Q: What chemical problem does this site pose?

A: The target, a DUF3806 domain-containing protein from Luteipulveratus, presents a largely helical surface that mixes acidic and hydrophobic side chains. A binder has to cover nonpolar surface without stranding charges away from water or a polar partner.

Q: The target sequence is: MTEQDIRIAPVGDHERSVLHEWLDDAHQWGIDLDDLASLERAYEGYFDKVLATDPDDREDPTAVCTMIGLALGEHLVRHSALEWRVVTDPEGTDLALSTPAEDAILYPADPVMDAWSGQQRGWLQAWATELIRGVNEVHR

The starting nanobody is: DVQLQESGGGLVQAGGSLRLSCAASGSTSSLVYMGWWRQAPGKEREFVARIVLRIITDLADSVKGRFTISIDSAENTLALQMNRLKPEDTAVYYCFAFVFGEYWGQGTQVTVSS

Folding the sequences together gives this model.
Amino acid sequence: MTEQDIRIAPVGDHERSVLHEWLDDAHQWGIDLDDLASLERAYEGYFDKVLATDPDDREDPTAVCTMIGLALGEHLVRHSALEWRVVTDPEGTDLALSTPAEDAILYPADPVMDAWSGQQRGWLQAWATELIRGVNEVHR
Amino acid sequence: DVQLQESGGGLVQAGGSLRLSCAASGSTSSLVYMGWWRQAPGKEREFVARIVLRIITDLADSVKGRFTISIDSAENTLALQMNRLKPEDTAVYYCFAFVFGEYWGQGTQVTVSS
């Protein structure tokens, strides 16, 4: 991916609607967007459910990890200087977080999928707390 | 898993410069920050500098204006440029990364003679 192929834009009505649908799902899962412990419990509970299932019968975790990721992203926006943006690159258009200066891009589902693939537990609260602290120290 | 390898330490006279490097390998796509911490003999490890989301830099007050932190995204290599070194900068310098947990390098000795 080259820097010339990345475009960052404000969130429009379509993207807000998509985000709201995912956040509604998160609320139905018992996630409190202001409580990182609830996010971590949702991730850990789902991780345990899948691990208890025969490997041959395990569902694809992508949708649940995306839901948790977008809920995590909303938490980050509420508690840091990060803001939602729409990012377009040669592979497509997706929701992401950025700074007000648009000098960093974070896809919030990515850390959830990476942790899932690495079979990580107990990470989400520490990960988010350290990111919020780091971002906010620059924007005090 | 993340592996960190430091280089660039050594002996330098006060007022001199050194450049430390830290090569990161492994699963770094979810990296929150990388940075440098240091520990002088008989003292607690202290923060020196970090870079958050590969772009947002933060430096300890004691090194602002003298040290610069950067990352080469193509090489996934963190650098610390240390200028106007003082004897109190003498320490073992540790590369640090936070991803889903803490990862530390082995450390590299910086000695600043008066």

What kind of evidence is there?

A: All structures and outcomes are computed predictions, with nothing measured. Numbering runs sequentially along each chain, without an antibody scheme.

Q: What does V99L do in the nanobody's CDR3?

A: V99 only grazes the target's W127. The predicted effect is neutral, and the parent sequence, meaning the best design so far, stays. Leucine also just brushes W127, suggesting a peripheral position. The binder's Y33 loses its hydrogen bond to the target's E130.

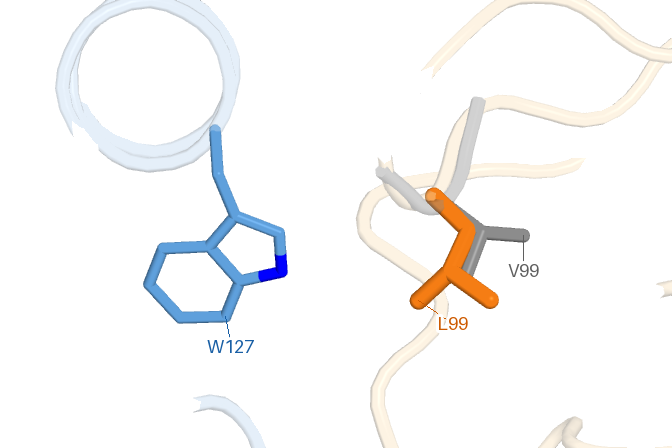
V99L beside target W127, with the old side chain gray, the new one orange and target residues blue. Each close-up shows one of several predicted models, with close polar atoms joined by dashes; some don't hold up in repeat predictions, and the text doesn't count them.

Q: And F100S, next door?

A: F100 lies against the target's P111, D114, A115, Q120, W123 and W127. The predicted effect is strongly negative. This candidate has no reliable placement, probably because a small hydroxyl side chain cannot cover the patch that the aromatic ring does.

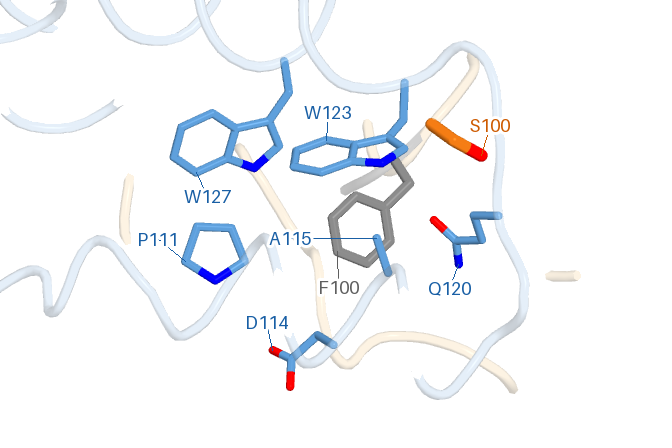
F100S with target P111, D114, A115, Q120, W123 and W127.

Q: What about I56L in CDR2?

A: I56 touches the target's V138. Here the predicted effect is large and positive, and the candidate becomes the parent sequence. Leucine reaches the target's T99 and H139 as well as V138, while the binder's I55 gains contact with target A104. The two side chains are isomers, so the likely benefit is shape: leucine branches farther from the backbone.

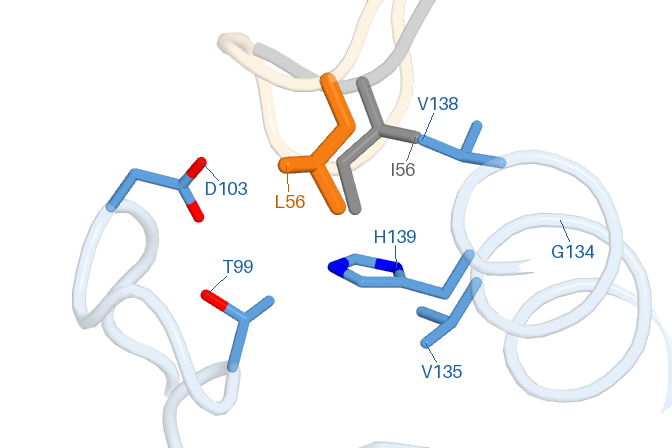
I56L among target residues including T99, V138 and H139.

Q: How does L56K fare?

A: L56 rests on the target's T99, V138 and H139. Lysine has a sharply negative predicted effect. No dependable complex emerges, plausibly because a charge is costly on this largely nonpolar patch.

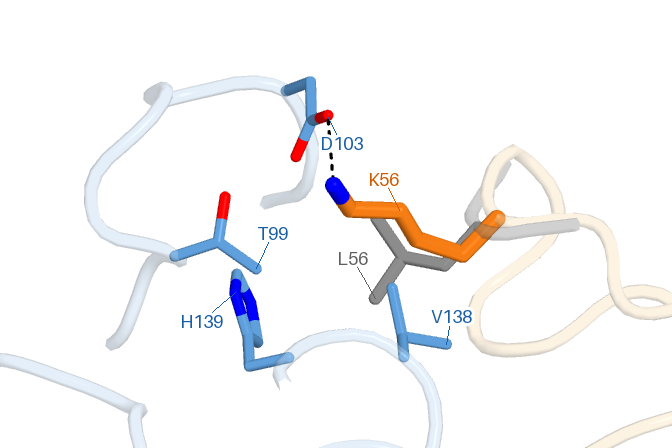
L56K with target T99, D103, V138 and H139.

Q: What happens with S30F in CDR1?

A: S30 touches the target's P111, hydrogen-bonds to D114 and makes a backbone hydrogen bond with W127. The predicted effect is strongly negative, leaving the docking uncertain. Phenylalanine lacks the hydroxyl and may be too bulky here.

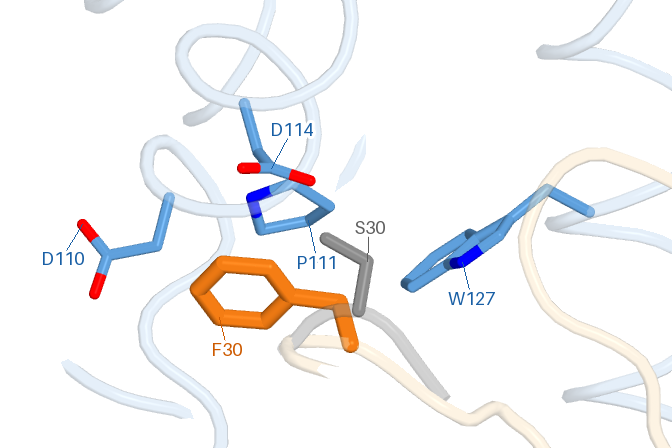
S30F with target D110, P111, D114 and W127.

Q: And I55K in CDR2?

A: I55 sits against the target's A104. The predicted effect is positive, so K55 joins L56 in the parent sequence. Lysine contacts the target's D103 and A104 and forms a salt bridge with E3. Its hydrocarbon stem seems to preserve packing while its charged tip suits the acidic surroundings.

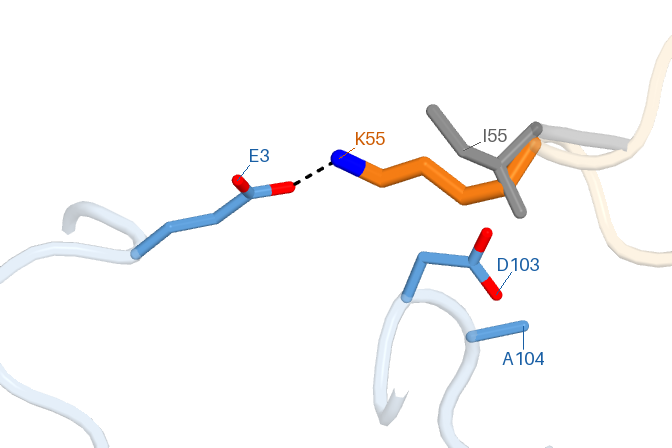
I55K with target E3, D103 and A104.

Q: What comes of K55T+V99W?

A: K55 has those contacts with the target's E3, D103 and A104, and V99 skims W127. Together the substitutions have a negative predicted effect. Threonine hydrogen-bonds to the backbone of target D103, tryptophan only brushes target Q120 and W127, and the binder's S30 adds packing against target D114. The lost salt bridge may matter, but neither substitution is tested alone.

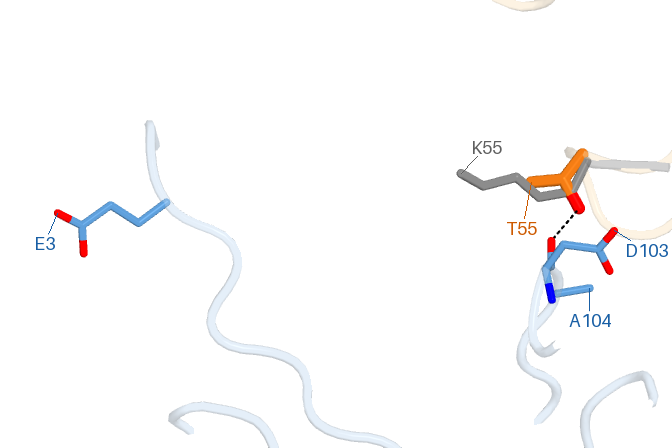
K55T with target E3, D103 and A104.

Q: What does L56K do with K55 present?

A: In this parent sequence, L56 contacts the target's T99, A104 and V138. The predicted effect is again strongly negative. Lysine makes only a glancing contact with target V135, which supports the idea that this position needs nonpolar packing.

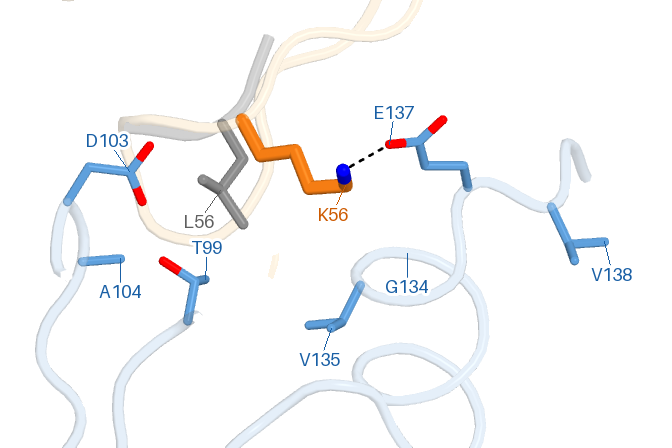
L56K among target residues including T99, A104, V135 and V138.

Q: How about D58I?

A: The binder's D58 lies near the target's E137, another negative charge. The predicted effect is essentially nil, and D58 stays. Isoleucine removes the like-charge pairing and rests on target E137 and V138, so the contacts do not explain the lack of gain.

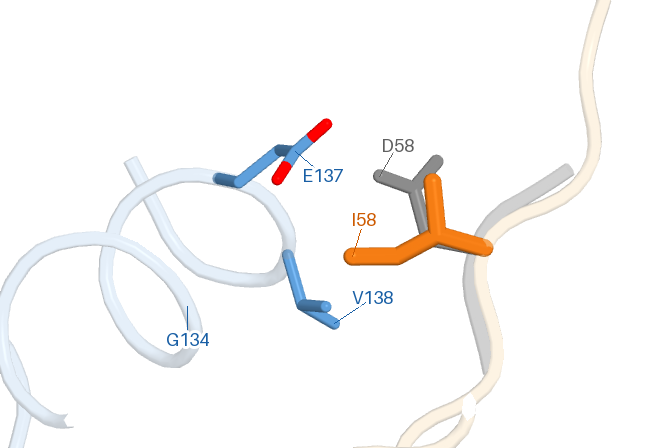
D58I with target G134, E137 and V138.

Q: And S30I+L56G?

A: S30 engages the target's P111, D114 and W127, while L56 covers T99, A104 and V138. The pair has a heavily negative predicted effect, with no trustworthy arrangement of the complex. Losing serine's hydroxyl, losing leucine's side chain or both could be responsible.

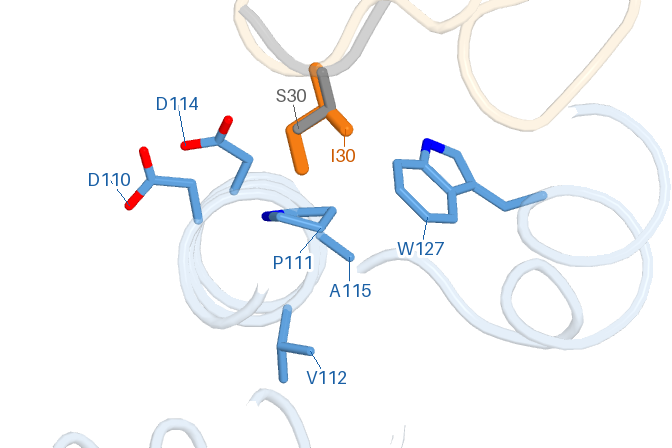
S30I laid onto the earlier design's pose, near target residues including P111, D114 and W127.

Q: What does V29 in place of S29 do alongside I52, as S29V+V52I?

A: S29 hydrogen-bonds to the target's D114, and V52 lies on G134. The predicted effect is positive, and both substitutions enter the parent sequence. V29 now packs against D114, and I52 stays on G134. Elsewhere, binder S27 gains a hydrogen bond to target D114, binder D58 meets target V138, and binder F100 loses target P111. Isoleucine may better fill the space over glycine, and S27 may take over the polar role, but the credit cannot be divided.

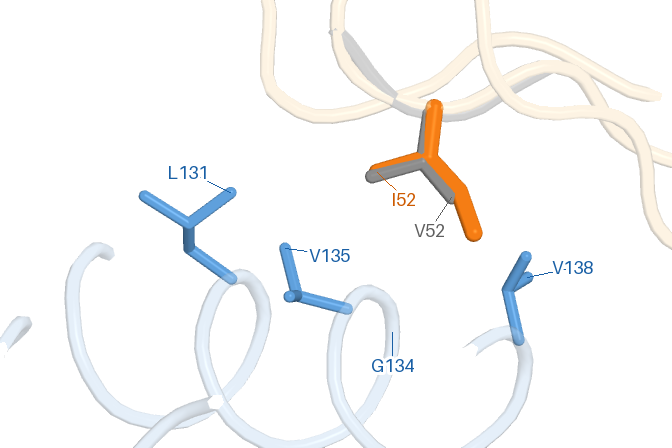
V52I with target L131, G134, V135 and V138.

Q: What about I52L?

A: I52 covers the target's G134. This candidate's predicted effect is negative. Leucine touches both G134 and V135, and binder K55 regains a salt bridge to target E3 that the parent sequence now lacks. However, binder L56 loses target H139, and binder D58 loses target V138. The different branching may unsettle neighboring packing.

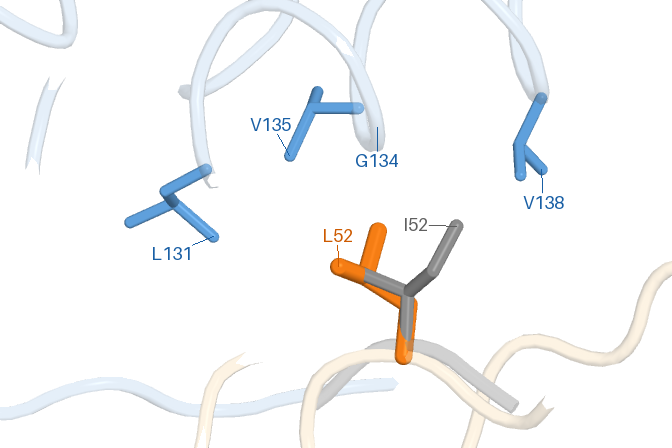
I52L with target L131, G134, V135 and V138.

Q: How does V29Y+F100I turn out?

A: V29 touches the target's D114, and F100 spans D114, A115, Q120, W123 and W127. A large negative effect is predicted. Tyrosine finds no consistent partner, and isoleucine keeps only Q120 and W123. Binder F98 gains target W127, while binder V32 loses target E130. Losing the ring at position 100 is a likely cause, given F100S, though tyrosine may contribute.

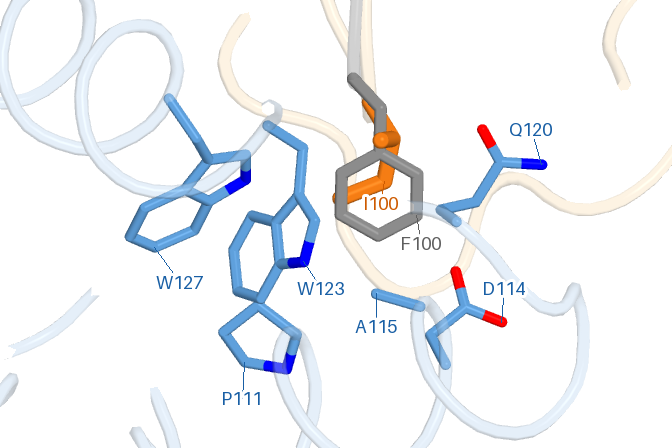
F100I with target P111, D114, A115, Q120, W123 and W127.

Q: And S30R+L53I?

A: S30 holds its contacts with the target's P111, D114 and W127, and L53 leans on A104 and L131. The predicted effect is strongly negative, and the nanobody cannot be placed with confidence. Arginine may be too large despite the nearby acid, although the altered branching at position 53 could also hurt.

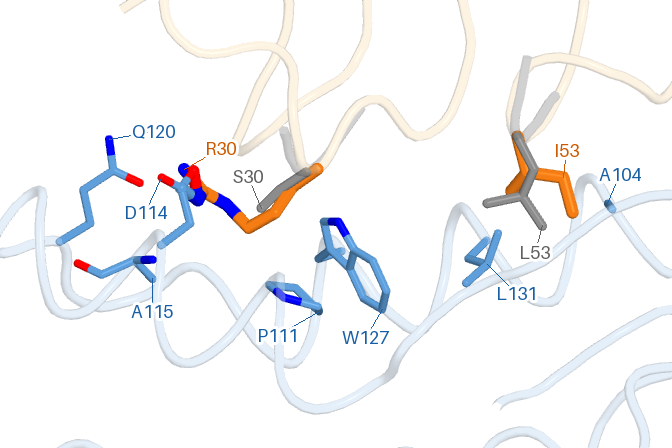
S30R+L53I among target residues including A104, P111, D114, W127 and L131.

Q: What happens with F98T in CDR3?

A: F98 lies against the target's A126 and E130. The predicted effect is large and negative. No convincing complex results, presumably because threonine is too short to cover that stretch of helix.

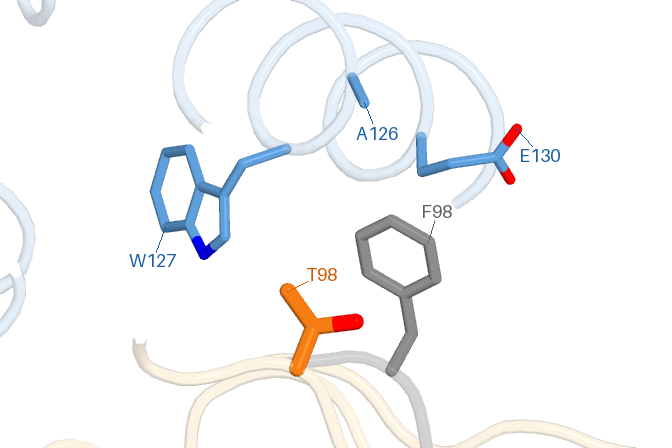
F98T with target A126, W127 and E130.

Q: How about D58G?

A: D58 remains near the target's E137 and now touches V138. Glycine's predicted effect is negative. It makes no lasting target contact, and binder L56 loses target H139. Lost packing or a more flexible backbone may outweigh any relief from charge repulsion.

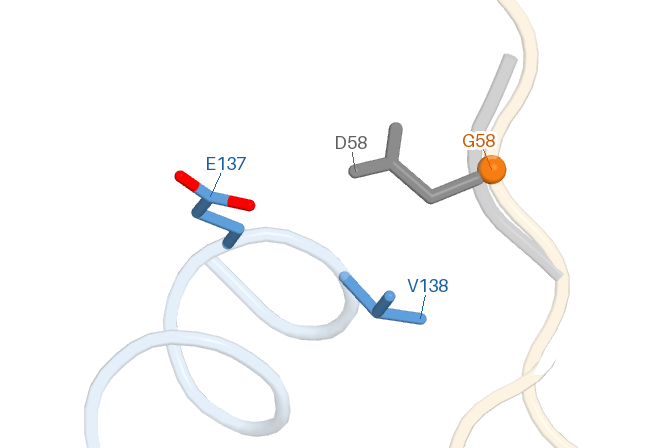
D58G with target E137 and V138.

Q: Which design is best overall?

A: It carries S29V+V52I+I55K+I56L. Relative to the start, the predicted effect is strongly positive, and the interface is modelled with confidence. Its sequence is: DVQLQESGGGLVQAGGSLRLSCAASGSTVSLVYMGWWRQAPGKEREFVARIILRKLTDLADSVKGRFTISIDSAENTLALQMNRLKPEDTAVYYCFAFVFGEYWGQGTQVTVSS

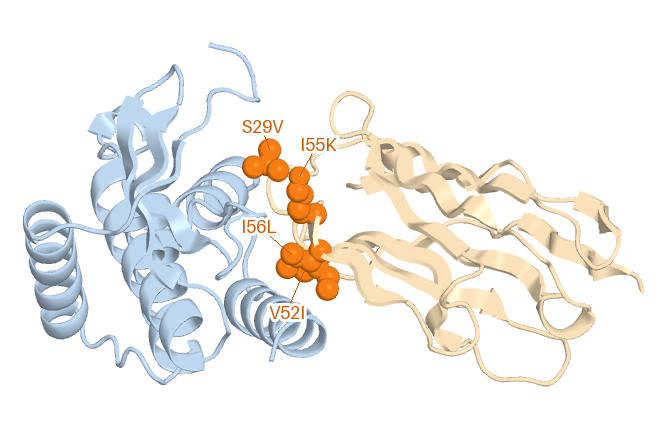
The whole final complex, with the target pale blue, the binder pale orange and side chains that differ from the start as orange spheres.

Q: What does this target want from a binder?

A: In CDR3, the predictions favor aromatic rings: F98 on the target's A126 and E130, and F100 on the patch around W123 and W127. In CDR1 they favor a small hydrogen-bonding S30 beside target D114, with V29 supported only jointly with I52.

In CDR2 they favor shaped aliphatic side chains, with I52 over target G134 and especially L56 against T99, A104 and H139. Lysine suits binder position 55, near target D103, although its salt bridge to E3 comes and goes. The binder's V32, Y33, R50 and L53 also make contacts, but none is varied alone.

The predictions argue against bulk at binder position 30, smaller side chains at 98 or 100, leucine at 52, lysine at 56 and glycine at 58. They also show no automatic reward for adding contacts or removing a like-charge pair.